The target is a protein from Pseudomonadota annotated as containing a putative pyridoxamine 5'-phosphate oxidase domain. The site combines a face of β-strands with nearby helices and loops.

Target sequence: MSPPATAPLMTPDVAAFIGGGLSITLASCDSRLVPSIAKGVGCRVAEDRSTLTVFVFAESAEATCRDVAANGRIAVTFSRPSTHETIQIKGNDARTVPLLPGDVACVRRNLDRFAEDITPLGWGPDFIDAVFWRDPAELIAIRFTPDGVFGQTPGPRAGEALARRA

The binder is a nanobody, starting from this sequence: QVQLQESGGGLVQAGGSLRLSCAASRSLDNVIVINWYRQPPGMQRELVATISREDRTFYADSVKGRFTISRDRARNTVYLQMNSLKPEDTGVYYCNALIYDEEVPRDSQYWGQGTQVTVSS

Numbering runs sequentially along each chain rather than following an antibody scheme. All structures and binding outcomes here are predictions, with no measured affinities behind them. Each variant is compared with the working design, the best so far, and all mutations are in the binder.

## Variant 1

Q: Binder E54 contacts target E59 and S60 and forms a salt bridge with R134. Binder D107 hydrogen-bonds to target S23 and T25 and pairs with K39. What do E54S and D107H do?

A: Computed binding goes down sharply, and the binder cannot be placed reliably. Each mutation removes a negative charge facing a positive one, so either could be responsible.

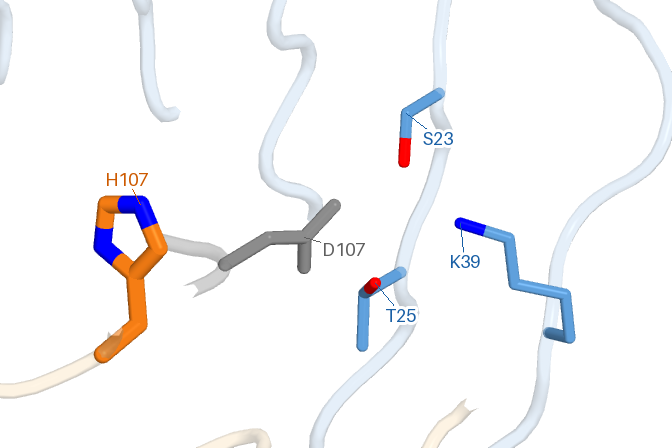
D107H overlaid on the earlier pose near S23, T25 and K39, with the old side chain gray, the new one orange and target residues blue. In every panel, a dashed line is a polar contact in that particular model; the text goes by what most predictions agree on, which may be fewer bonds.

## Variant 2

Q: In CDR3, Y100 rests on target T25, I37 and T77, hydrogen-bonding to T77, while E102 touches P35. How do Y100I and E102L fare?

A: The pair is predicted to be very harmful, leaving the pose uncertain. Isoleucine may cover the strands less well than a ring, though the mutations cannot be separated.

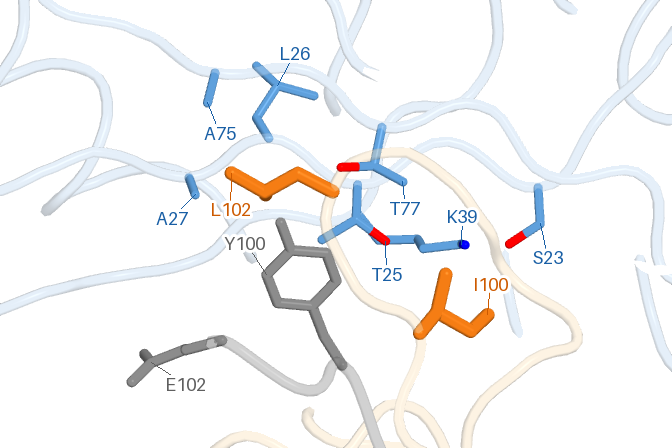
Y100I and E102L overlaid on the earlier pose near target T25, A27 and T77.

## Variant 3

Q: In CDR2, F58 lies against target helix residues D126, F127 and A130, while D107 engages S23, T25 and K39. What follows from F58W with D107I?

A: Computed binding drops steeply, with no dependable pose. Isoleucine cannot make aspartate's polar bonds, and tryptophan may crowd the helix.

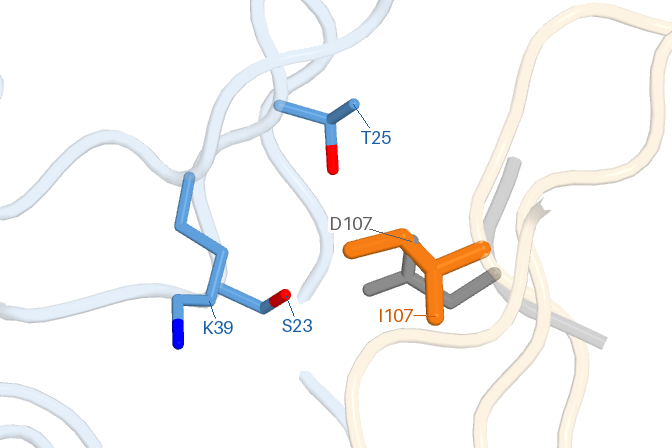
D107I beside target S23, T25 and K39.

## Variant 4

Q: Binder S52 only grazes target V131, while Y100 covers T25, I37 and T77. What happens with S52P and Y100W?

A: A large loss of binding is predicted, and placement is unclear. Proline could distort CDR2, or tryptophan could be too bulky.

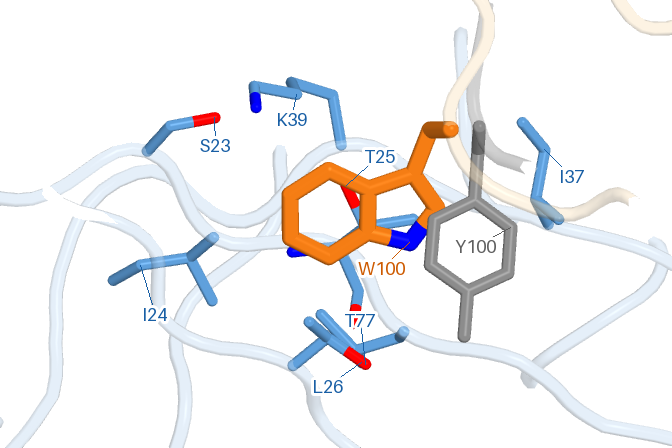
Y100W overlaid on the earlier pose near target T25, I37 and T77.

## Variant 5

Q: Binder E54 pairs with target R134. Binder R56 pairs with target E59 and also leans on the like-charged R134. What about E54D with R56T?

A: They are predicted to be very harmful, and no trustworthy pose emerges. Aspartate keeps the charge but shortens its reach, and threonine drops the charge, so both salt bridges may suffer.

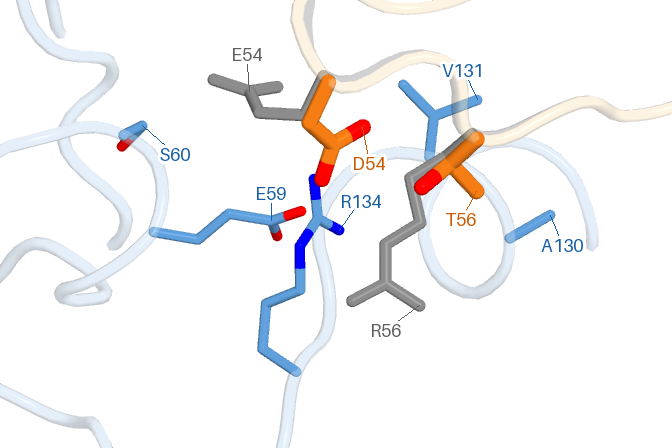
E54D and R56T overlaid on the earlier pose near target E59, S60 and R134.

## Variant 6

Q: Binder V33 and F58 both touch target F127, with F58 also reaching D126 and A130. How do V33L and F58L compare?

A: Computed binding goes down, and the pose is unresolved. Both positions stay hydrophobic, which suggests that shape matters near F127.

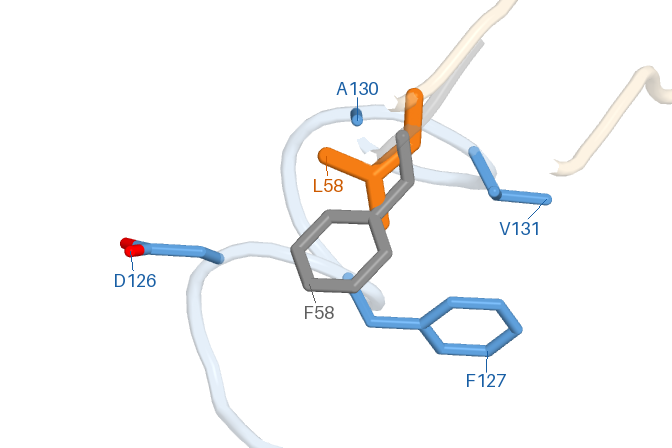
F58L beside target D126, F127 and A130.

## Variant 7

Q: Y100 sits on target T25, I37 and T77. What does Y100M do alone?

A: It is predicted to be very harmful, with no reliable placement. A flexible chain apparently cannot replace the flat ring.

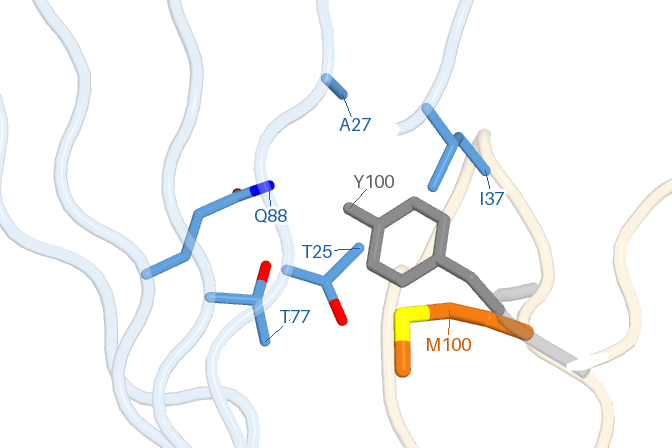
Y100M beside target T25, I37 and T77.

## Variant 8

Q: F58 contacts target D126, F127 and A130, and Y100 contacts T25, I37 and T77, its hydroxyl bonding to T77. What comes of F58Y with Y100F?

A: Computed binding goes up, and both mutations enter the working design. Both rings keep their neighbors, and the lost hydrogen bond to T77 appears dispensable. The contacts do not explain the gain or show which mutation supplies it.

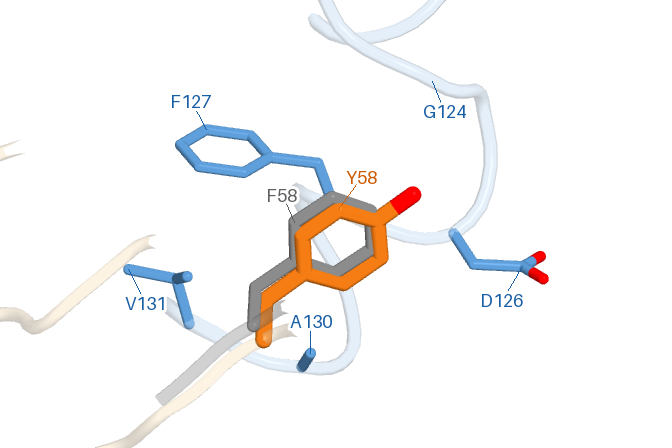
F58Y beside target D126, F127 and A130.

## Variant 9

Q: R56 pairs with target E59 and lies against R134, while P105 in CDR3 rests on Q88 and Q152. What do R56T and P105T do?

A: Computed binding falls heavily, and the pose is in doubt. Losing the salt bridge or proline's rigidity could explain it. R56T recurs from variant 5, but again is not alone.

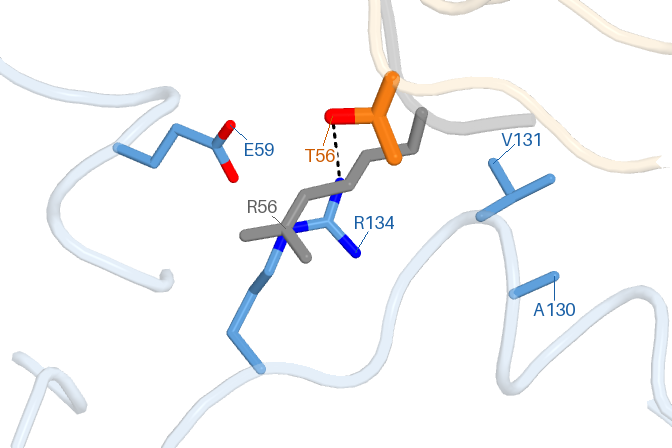
R56T beside target E59 and R134.

## Variant 10

Q: Y58 now covers target D126, F127 and A130. What is the effect of Y58I?

A: The mutation is predicted to be very harmful. I58 keeps F127 and A130 but loses D126. Binder V33 gains contact with target V131, while binder L47 loses target W123. The ring probably helps seat the nanobody along this helix.

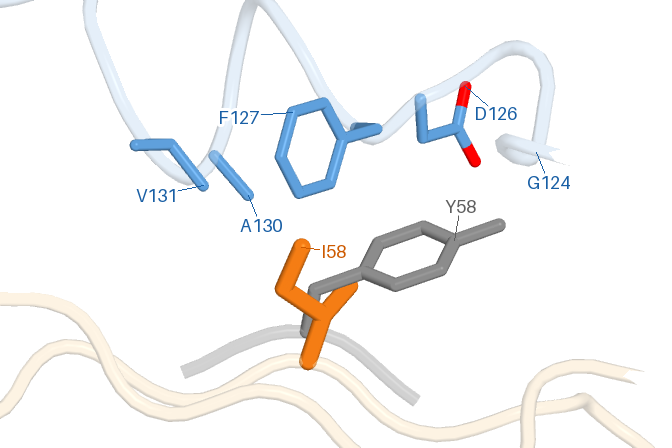
Y58I beside target D126, F127 and A130.

## Variant 11

Q: P105 touches target Q88 and Q152, and R106 touches P154. How do P105R and R106W fare?

A: Computed binding goes down steeply. R105 adds a hydrogen bond to target Q88 and W106 adds contact with H84, but R105 approaches the like-charged K90. Binder L47 and E102 also lose target W123 and P35, respectively. Repulsion or a shifted fit may outweigh the additions.

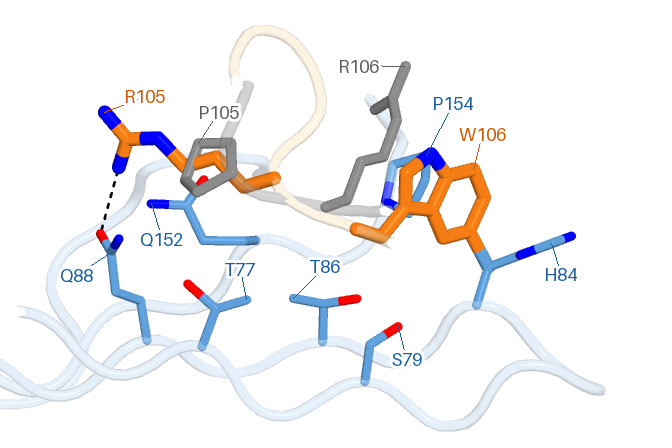
P105R and R106W near target H84, Q88, Q152 and P154.

## Variant 12

Q: R53 in CDR2 lies on target I37 and hydrogen-bonds to the backbones of I37 and S60. Y58 covers D126, F127 and A130. What follows from R53G with Y58I?

A: The prediction is much weaker binding, without a credible pose. Y58I was already costly alone, so glycine's share is unknown.

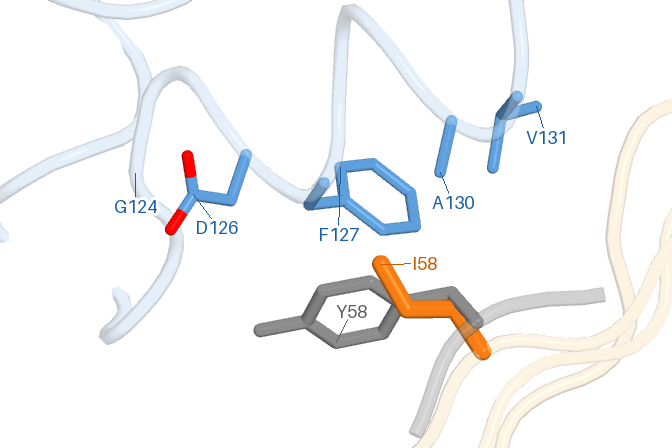
Y58I near target D126, F127 and A130.

## Variant 13

Q: F100 lies across target T25, I37 and T77. What does F100V do?

A: Computed binding plunges, and the binder's position is uncertain. Valine is probably too small to span this patch.

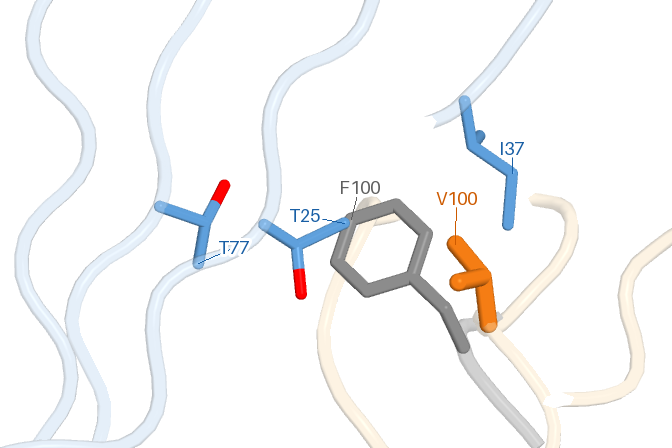
F100V beside target T25, I37 and T77.

## Variant 14

Q: With F100 on the same target residues, T25, I37 and T77, what about F100P?

A: Proline is predicted to be very harmful, and yields no dependable pose. Its small ring lacks an aromatic face and may also bend CDR3.

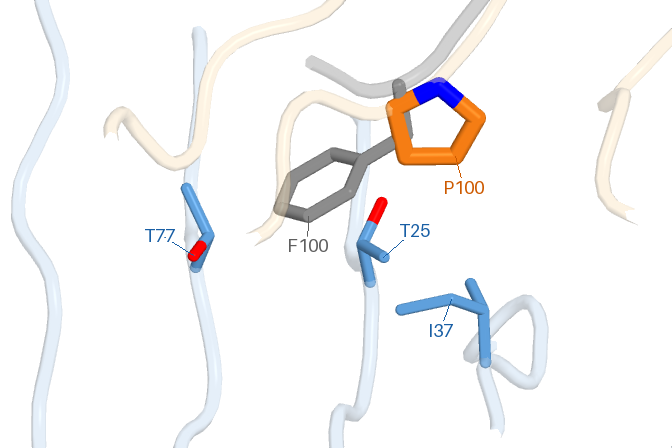
F100P beside target T25, I37 and T77.

## Variant 15

Q: R53 reaches the backbones of target I37 and S60. What happens with R53S alone?

A: Computed binding goes far down, with placement unresolved. Serine can form hydrogen bonds, but is probably too short to make these or to rest against I37.

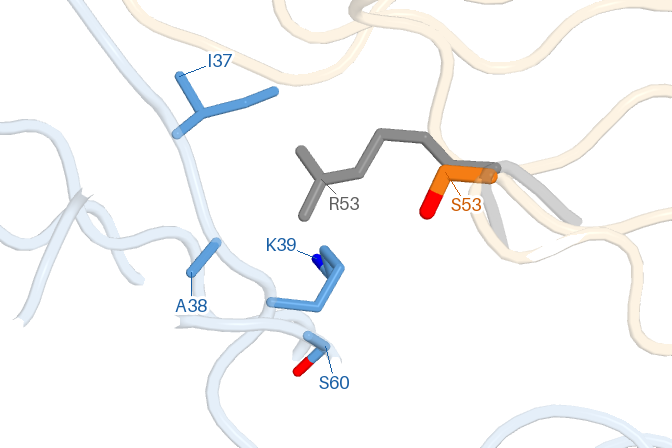
R53S near target I37 and S60.

## Variant 16

Q: E102 touches target P35 and has no salt-bridge partner. What does E102F do?

A: It is predicted to be helpful and joins the working design. F102 keeps P35 and adds A27 and I37, while binder E54 gains a hydrogen bond to target S60. A ring likely suits this nonpolar patch better than a carboxylate. The leucine tried here in variant 2 came with Y100I, so it says little.

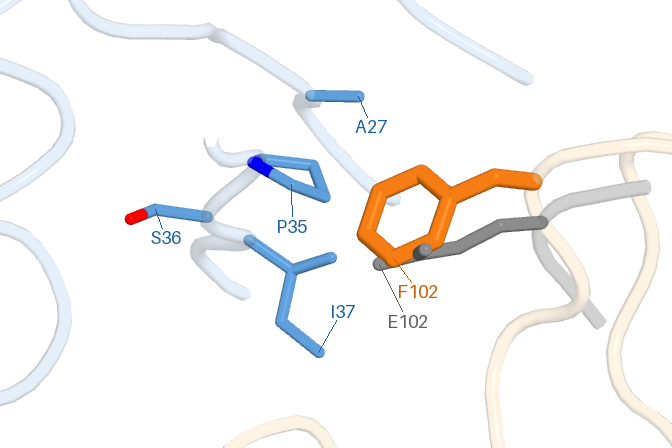
E102F beside target A27, P35 and I37.

## Variant 17

Q: T57 in CDR2 only brushes target A130. What comes of T57I?

A: The mutation is predicted to be harmless but no improvement, and is not kept. I57 likewise skims A130, probably too peripheral to matter.

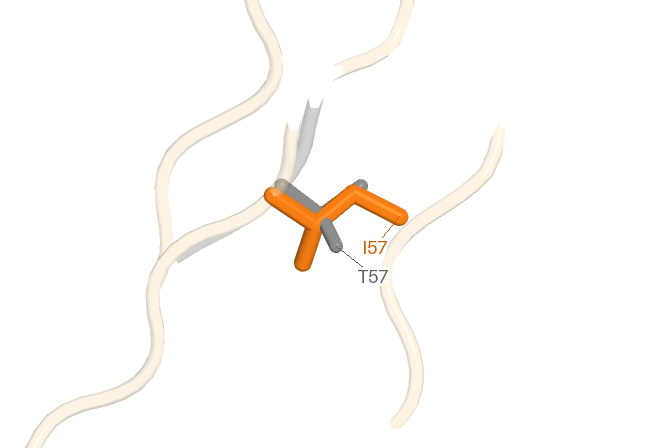
T57I, with no target residue close enough to draw.

## Variant 18

Q: L98 in CDR3 has no consistent target contact. How does L98V fare?

A: Computed binding is about level, so L98 stays. V98 also lacks a steady partner. Binder R106 gains a hydrogen bond to the backbone of target Q152 and binder I32 loses target F132, changes that may offset each other.

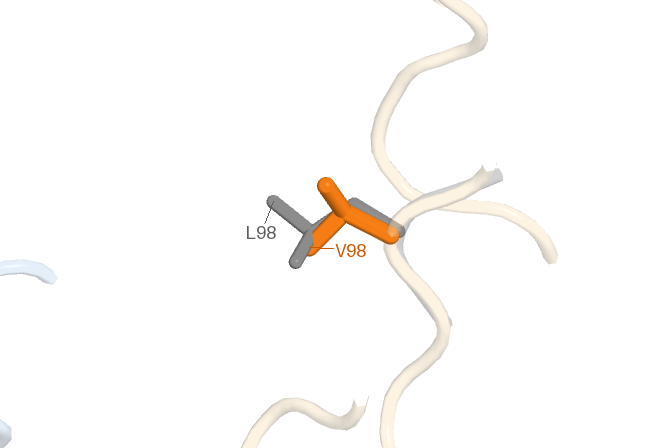
L98V, with no target residue close enough to draw.

## The resulting design

The best design is variant 16, carrying F58Y, Y100F and E102F: QVQLQESGGGLVQAGGSLRLSCAASRSLDNVIVINWYRQPPGMQRELVATISREDRTYYADSVKGRFTISRDRARNTVYLQMNSLKPEDTGVYYCNALIFDFEVPRDSQYWGQGTQVTVSS

It is predicted to bind far better than the start, with moderate confidence in the modelled interface.

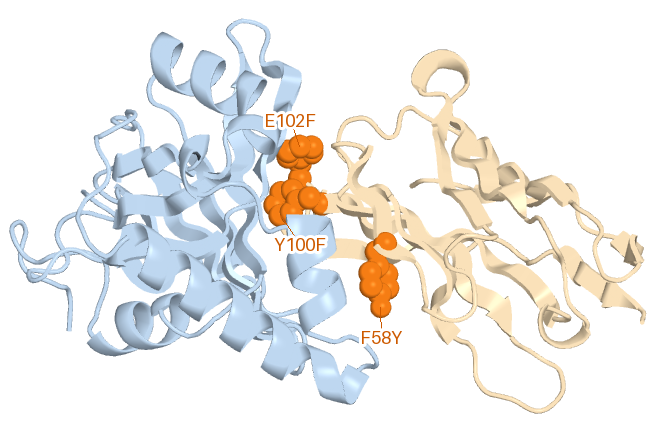
The final complex, with the target pale blue, the binder pale orange and side chains that differ from the start as orange spheres.

## What this target wants

The predictions favor aromatic rings at three binder positions: 58 against target D126, F127 and A130; 100 across T25, I37 and T77; and 102 on A27, P35 and I37. Tyrosine, phenylalanine and phenylalanine, respectively, make the best combination tried. They also favor the long arginine at 53, which reaches the target backbone.

Around these, binder E54, R56 and D107 pair with target R134, E59 and K39, respectively, and binder P105 and R106 lie against Q88, Q152 and P154. Keeping them looks prudent, though each was changed only alongside another mutation.

The predictions argue against nonaromatic side chains at 58 or 100 and a short one at 53. Tryptophan at 58 or 100 and a positive charge near target K90 are also suspect, on evidence from paired mutations only. The modest swaps tried at 57 and 98 make little computed difference.